The target was the mechanosensitive ion channel protein MscS from Synechococcales, possibly one domain of it: MFVIVGTIGINPTVFGLITGGLSVGIGLGLKEIISNFVSGIWLLMEGSTKPGDVINLNLLDSSSEAFQIAKITECGLRAVTVTNAGDHSERIIPNNLFFTNQITTYTKNHNIIARKSYFGVSYGSDPNLVIKLITDVVTSHPEVLSDPAPSTMFIAYGDSSLDFYVKFFIQDVMGGIRLTSEVNLMIWQVLKDNSIEIPFPQRTLHIPGSVDIHTQTVQQNPST

Starting nanobody, numbered sequentially along the chain: QVQLVESGGGLVQAGDSLRLSCAASGLTFSNYIVGWFRQAPGREREFVASISQSDVPYYGTDSVKGRFAISRDNAKNTMYLQMNSLKPEDTAVYYCAAGNPGGRFRDAQYWGQGTQVTVSS

Co-folded model of the target and the binder:
């Protein structure tokens, strides 16, 4: 090829510069197409992303508000199609985003996920009793794993309540909201059955100045 | 060798009551979460009720709540399911189940052979 170019009088240095410049221009223009194609091949070869897998969209989509759990429905040549669990929307995500970003998967090596349920009880409550009761009842839920075992933590002295969470593990990542709701109902029922109060916001009123409040105590027998 | 044996099933009319029993040998019920599942013909096995090691019950469906009561007698190593106000839809084979070390209670390690409950309309 260079012999033919030199034979017709074209300067080989100029030909090299033109060919090199054109190759760089074409390479830069096709960058994303090639990147998605190569990433798609690597994803197929690794088997790390396949139809049926459940992933978190947070790092692929900067929207942090809702619909973060999605199921992969199709792995194509340039892009992956997912269906969002919350709104059934379908998203087409370029393959190179899966290759170049951190991906949270719930189904790669196991399908176990932790969930937390938060609750508060009145300051008059016994936190050791609360921990024991809540841990025990959550363990009895048929969808909650016994290993890793559920754990209940007293996490703070809140403004009006002693604050806790219970952490439990489930295998149904797509049903996590429903299972968490069922656990919240168990907590409510157990607290109710054991006369443990869930308090309203508590206020202490300080009334400066002269306000006459008449209360009846033991010494002020109303014998009326 | 672990055995769970259900008893107390049978044929009853709608509105009647039954009490199922599950006796265990080879394990101590007080160390396990224990409970009941049921399976009607052609349907998946359904969770009915469970009772924790601290005798805290949990019931699976709203139709079961208020009608069924689960209890346990640790001295006799026996679990009971009191079924009141029975309906034809409660017709199923009822299974006793105990624990699952490392898994869900739905995938319990020990199961009984089942007892048939039939509720006629």
């Amino acid at each position: 090829m260079f012999v033919i170019v030199g034979t017709i009088g074209i300067n080989p240095t100029v030909f090299g510069l033109i060919t090199g410049g054109l190759s760089v221009g074409i390479g830069l223009g096709l960058k994303e197409i090639i990147s998605n194609f190569v990433s798609g091949i690597w994803l197929l070869m690794e088997g790390s992303t396949k139809p049926g897998d459940v992933i978190n969209l947070n790092l692929l989509d900067s929207s942090s508000e809702a619909f973060q759990i999605a199921k992969i429905t199709e792995c194509g040549l340039r892009a992956v199609t997912v269906t969002n669990a919350g709104d059934h929307s379908e998203r087409i995500i370029p393959n190179n985003l899966f290759f170049t970003n951190q991906i949270t998967t719930y189904t790669k090596n196991h399908n176990i996920i932790a969930r937390k349920s938060y609750f508060g009880v009145s300051y008059g409550s016994d936190p050791n009793l609360v921990i024991k009761l809540i841990t025990d009842v959550v363990t009895s839920h048929p969808e909650v794993l016994s290993d890793p075992a559920p754990s209940t933590m007293f996490i703070a002295y809140g403004d009006s309540s002693l604050d806790f969470y219970v952490k439990f593990f489930i295998q149904d990542v797509m049903g996590g909201i429903r299972l968490t709701s069922e656990v919240n109902l168990m907590i409510w029922q157990v607290l109710k059955d054991n006369s443990i109060e869930i308090p309203f916001p508590q206020r202490t009123l300080h009334i400066p100045g002269s306000v006459d409040i008449h209360t009846q105590t033991v010494q002020q027998n109303p014998s009326t | 060798q672990v055995q769970l044996v259900e008893s107390g099933g049978g044929l009853v009319q709608a509105g009647d009551s039954l009490r199922l029993s599950c006796a265990a040998s080879g394990l101590t019920f007080s160390n396990y979460i224990v409970g009941w599942f049921r399976q009607a013909p052609g349907r998946e096995r359904e969770f009915v009720a469970s009772i924790s090691q601290s005798d805290v019950p949990y019931y699976g469906t709203d139709s079961v709540k208020g009608r069924f009561a689960i209890s346990r007698d640790n001295a006799k190593n026996t679990m009971y399911l009191q079924m009141n106000s029975l309906k034809p839809e409660d017709t199923a084979v009822y299974y006793c189940a105990a624990g699952n070390p490392g898994g869900r209670f739905r995938d319990a390690q020990y199961w009984g052979q089942g007892t048939q409950v039939t509720v006629s309309s």

All structures and outcomes here were predicted by computation, and none was measured.

The first candidate, D107F in the binder's CDR3, brought a large predicted loss. Asp107 had only grazed target Gln171, yet with phenylalanine the nanobody could not be placed reliably. That faint contact did not explain why replacing a small acid with a bulky ring cost so much.

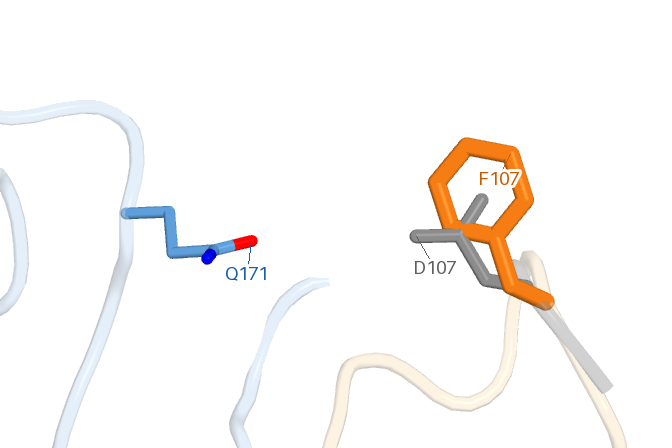
D107F beside target Gln171, with the old side chain in gray, the new one in orange and the target in blue. Throughout, dashed lines are the polar contacts of just the one model drawn; the text goes by what most predictions agree on, which may be fewer bonds.

R106T, also in CDR3, gave a predicted loss. Arg106 had rested against target Pro142 and Glu143, making a backbone hydrogen bond to the first and a salt bridge to the second. The variant's placement was uncertain, plausibly because short, neutral threonine could not replace the charge pairing.

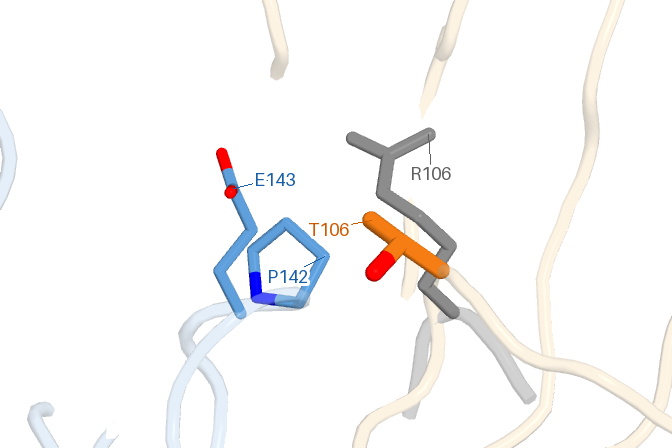
R106T with target Pro142 and Glu143.

The CDR1 substitution I33V produced a predicted gain and became the running best. Valine, one carbon smaller, lay against target Thr139 and Ser140 as isoleucine had, while binder Arg104 stopped packing against target Gln171. The contacts offered no clear reason for the gain.

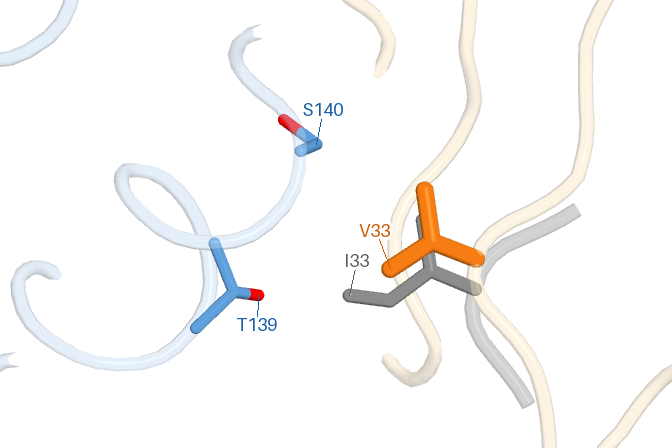
I33V with target Thr139 and Ser140.

With S50H in CDR2, the predicted loss was large. Ser50 had hydrogen-bonded to the backbone of target Ser140, and no dependable complex emerged with histidine. A ring was probably too big for a spot where a small hydroxyl met the target's main chain.

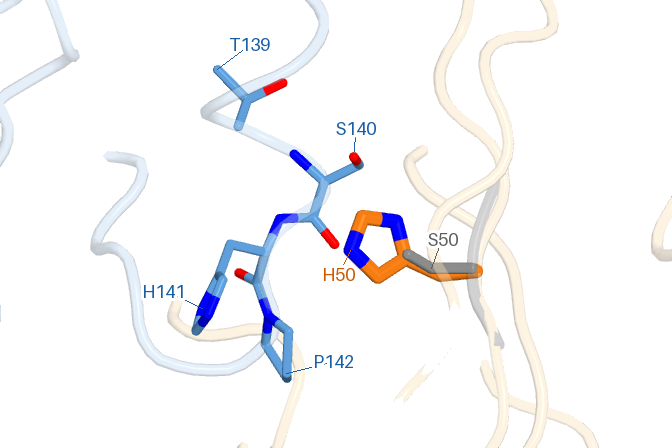
S50H overlaid on the earlier design's pose, with target Thr139, Ser140, His141 and Pro142.

R106L led to a predicted loss. Leucine kept the backbone bond to target Pro142 and the packing against Pro142 and Glu143, but not the salt bridge. Elsewhere, binder Ser52 left target Asp136 for Ser140, which binder Val33 no longer touched. Together with the threonine result, this suggested that arginine's charge mattered beyond its bulk.

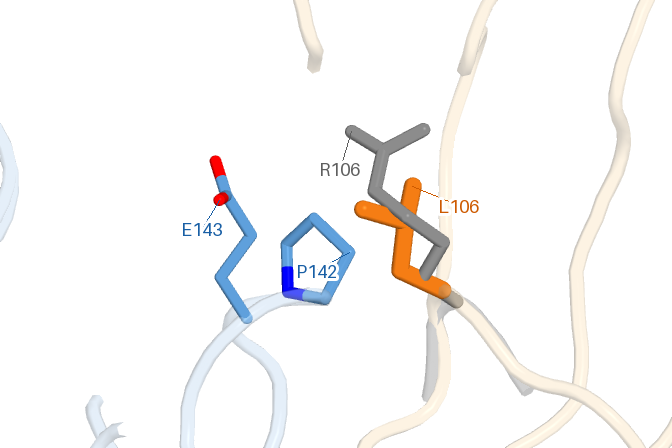
R106L with target Pro142 and Glu143.

In CDR3, F105L came out as a predicted loss. In the running best, Phe105's only steady contact was a main-chain hydrogen bond with target Pro142. Leucine retained it and added packing against that proline, while binder Arg106 lost its own packing there. The aromatic ring may have helped shape the binder's loop.

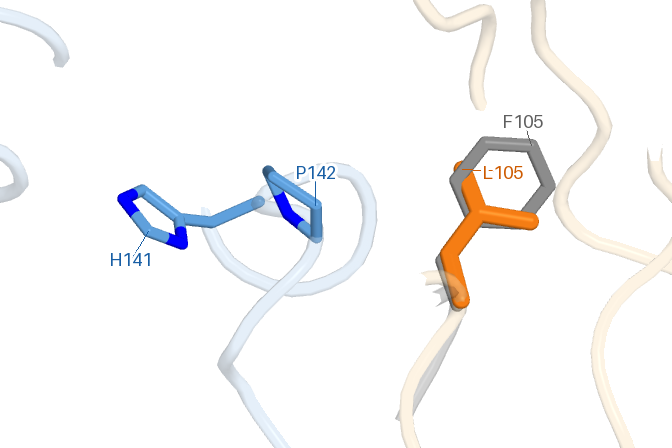
F105L with target His141 and Pro142.

P101S, in the same loop, yielded a predicted gain and joined I33V in the running best. Proline had made no lasting contact, and serine merely brushed target Ser146, but the backbone of binder Gln53 gained a hydrogen bond to target Asp136. Removing proline's rigidity perhaps let the nanobody settle better.

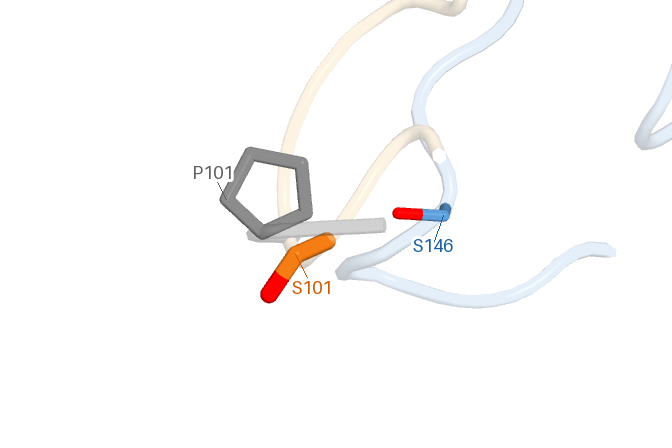
P101S with target Ser146.

The CDR2 candidate Y58F showed a predicted loss. Both rings lay against target His141, Pro142 and Met186, but only tyrosine hydrogen-bonded to His141. The hydroxyl, the sole difference between the two residues, probably helped through that bond.

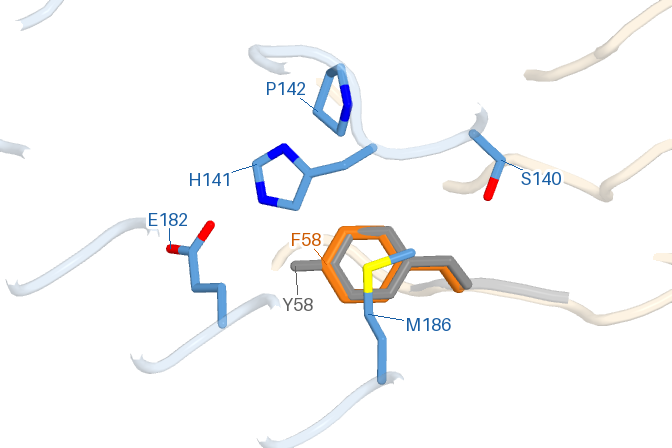
Y58F with nearby target residues, including His141, Pro142 and Met186.

At the same position, Y58P resulted in a predicted loss. Proline kept none of tyrosine's contacts. Binder Tyr59 took up packing against target His141 and Pro142, and binder Val56 reached target Leu133, but binder Ser52, Gln53 and Ser54 each lost a hydrogen bond to target Asp136. Proline appeared to disturb CDR2 as well as removing the aromatic ring.

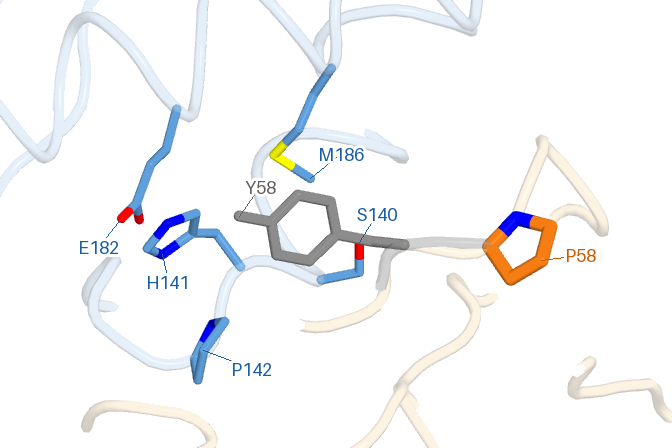
Y58P with nearby target residues, including His141, Pro142 and Met186.

S54L in CDR2 delivered a predicted gain and was carried forward with I33V and P101S. Leucine gave up serine's side-chain hydrogen bond to target Asp136, kept the backbone one, and settled against Lys132 and Asp136 on the target helix. Packing against the carbon portions of these charged residues apparently outweighed the lost bond.

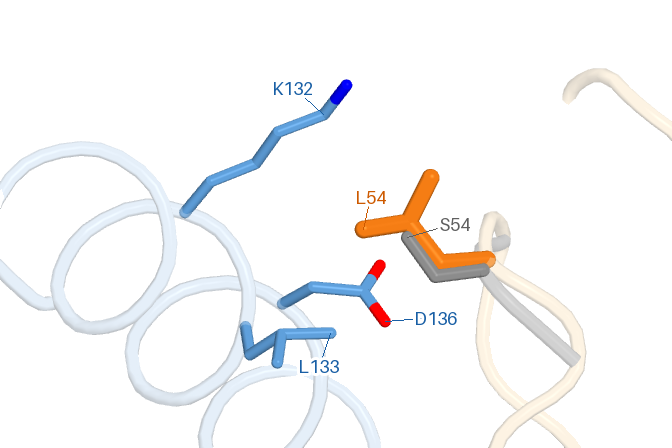
S54L with target Lys132, Leu133 and Asp136.

Two positions along, V56D caused a large predicted loss. Val56 had sat against target Val137, whereas the aspartate variant found no convincing position on the target. The likely cause was the cost of stripping water from a charge to place it against a nonpolar surface.

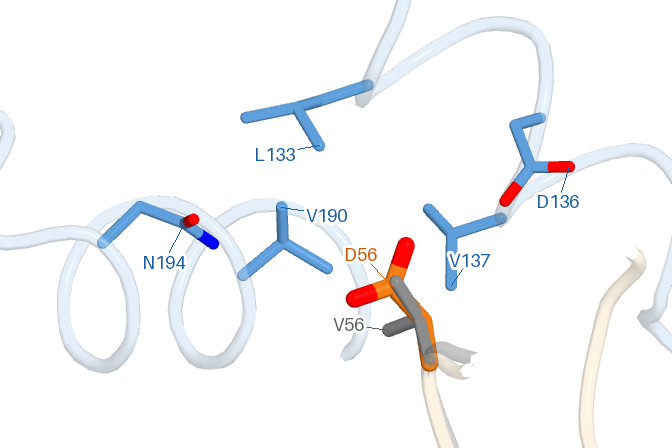
V56D overlaid on the earlier design's pose, with target Leu133, Asp136, Val137, Val190 and Asn194.

For F105A, the outcome was a large predicted loss. Alanine could in principle have made Phe105's backbone bond to target Pro142, yet the complex could not be modelled with confidence. Since leucine had cost less, side-chain bulk here may have supported the shape of CDR3.

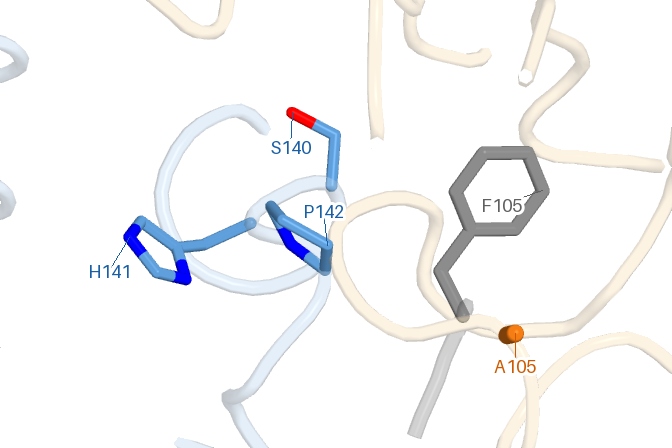
F105A overlaid on the earlier design's pose, with target Ser140, His141 and Pro142.

N100T in CDR3 left the prediction essentially unchanged and was not kept. Asn100 had hydrogen-bonded to the backbone of target Thr139 and, through its own backbone, to target Ser146. Threonine instead bonded to and leaned on Ser146 alone, in what seemed an even trade.

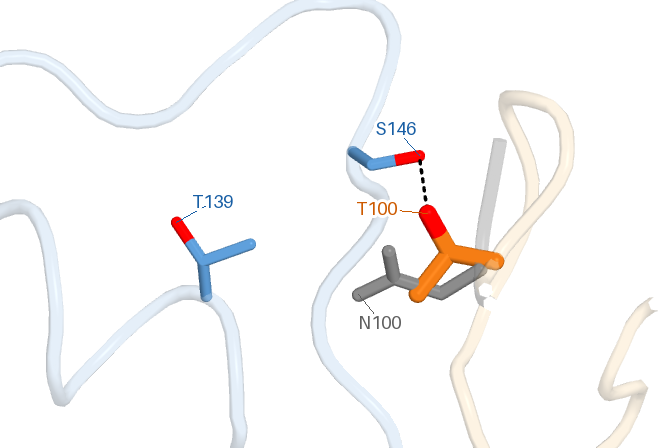
N100T with target Thr139 and Ser146.

The charge reversal R106E incurred a large predicted loss. Where arginine had gripped target Pro142 and Glu143, glutamate gave no trustworthy arrangement. Repulsion from Glu143 would account for its faring worse than neutral threonine or leucine.

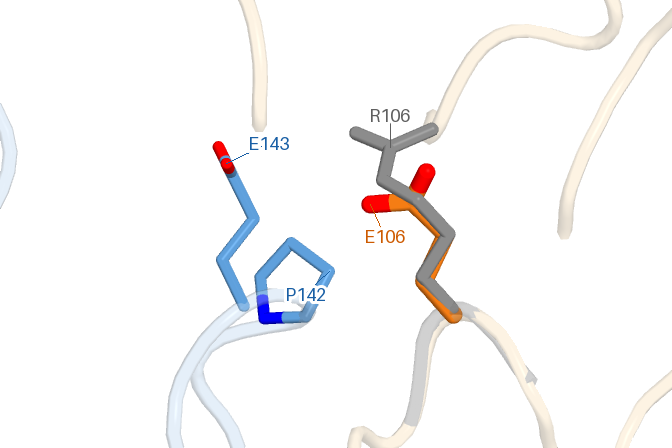
R106E with target Pro142 and Glu143.

S101I made no appreciable predicted difference, so serine stayed. Both residues only skimmed target Ser146. That such unlike side chains did about equally well suggested that the earlier gain had come from removing proline.

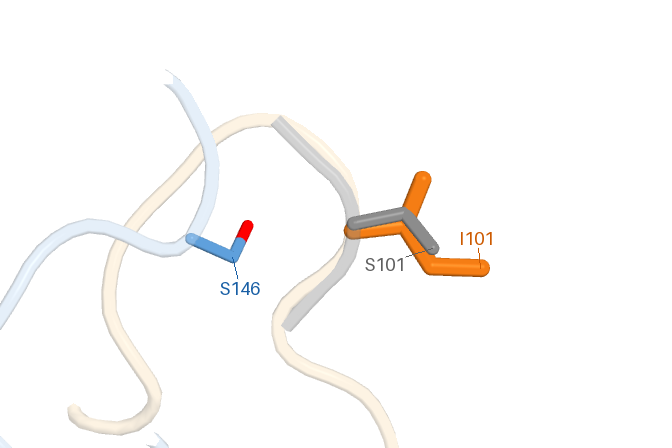
S101I with target Ser146.

L54K registered a predicted loss. Lysine preserved leucine's backbone bond and packing with target Asp136 but lost the contact with target Lys132, and it formed no salt bridge to the aspartate. Like charges may have kept the two lysines apart.

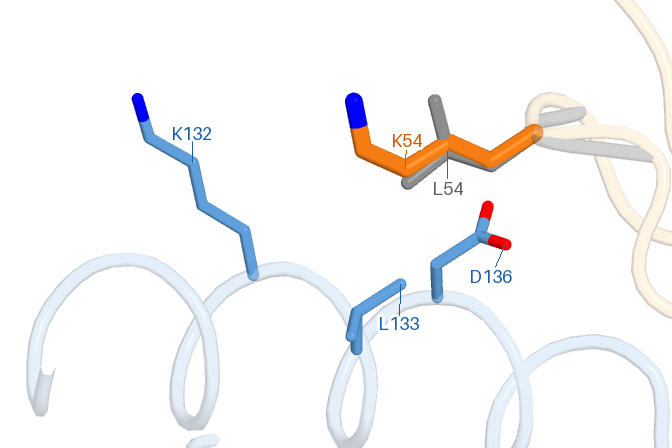
L54K with target Lys132, Leu133 and Asp136.

The overall best design combined I33V, S54L and P101S. It represented a large predicted gain over the start, and its interface was modelled with moderate confidence.

Final nanobody: QVQLVESGGGLVQAGDSLRLSCAASGLTFSNYVVGWFRQAPGREREFVASISQLDVPYYGTDSVKGRFAISRDNAKNTMYLQMNSLKPEDTAVYYCAAGNSGGRFRDAQYWGQGTQVTVSS

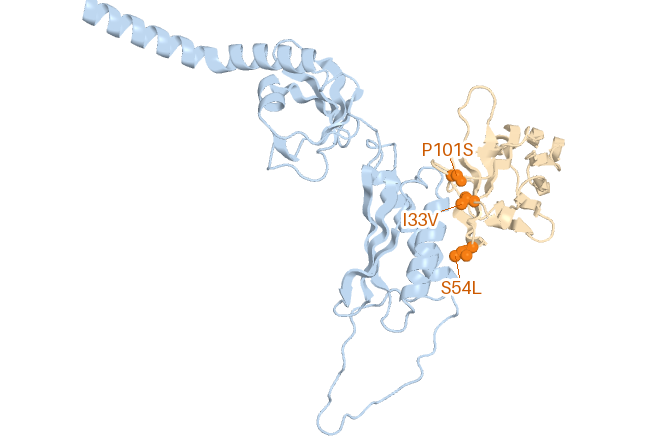
The whole final complex, with the target in pale blue, the binder in pale orange and the side chains changed from the start as orange spheres.

The predictions favored a binder that held the target helix around Asp136 with CDR2 and the following loop, His141 to Ser146, mainly with CDR3. In CDR2, that meant a small serine at 50 bonding to the backbone of target Ser140, leucine at 54 against target Lys132, nonpolar valine at 56 against target Val137, and tyrosine at 58 over target His141, Pro142 and Met186. Tyrosine was preferred to phenylalanine, although its bond to His141 did not appear in the final model. Binder residues 52 to 54 supplied the hydrogen bonds to target Asp136.

In CDR3, the predictions favored positively charged arginine at 106 facing target Glu143, which also paired with the untested binder Arg104. They also favored a bulky aromatic residue at 105, in a loop whose backbone bonded to target Pro142 and Ser146. Binder position 100 tolerated threonine, 101 did better with serine or isoleucine than with proline, and 33 in CDR1 preferred valine to isoleucine. The changes to avoid were histidine at 50, lysine at 54, an acid at 56, proline at 58, a smaller residue at 105, removal or especially reversal of the charge at 106, and phenylalanine at 107.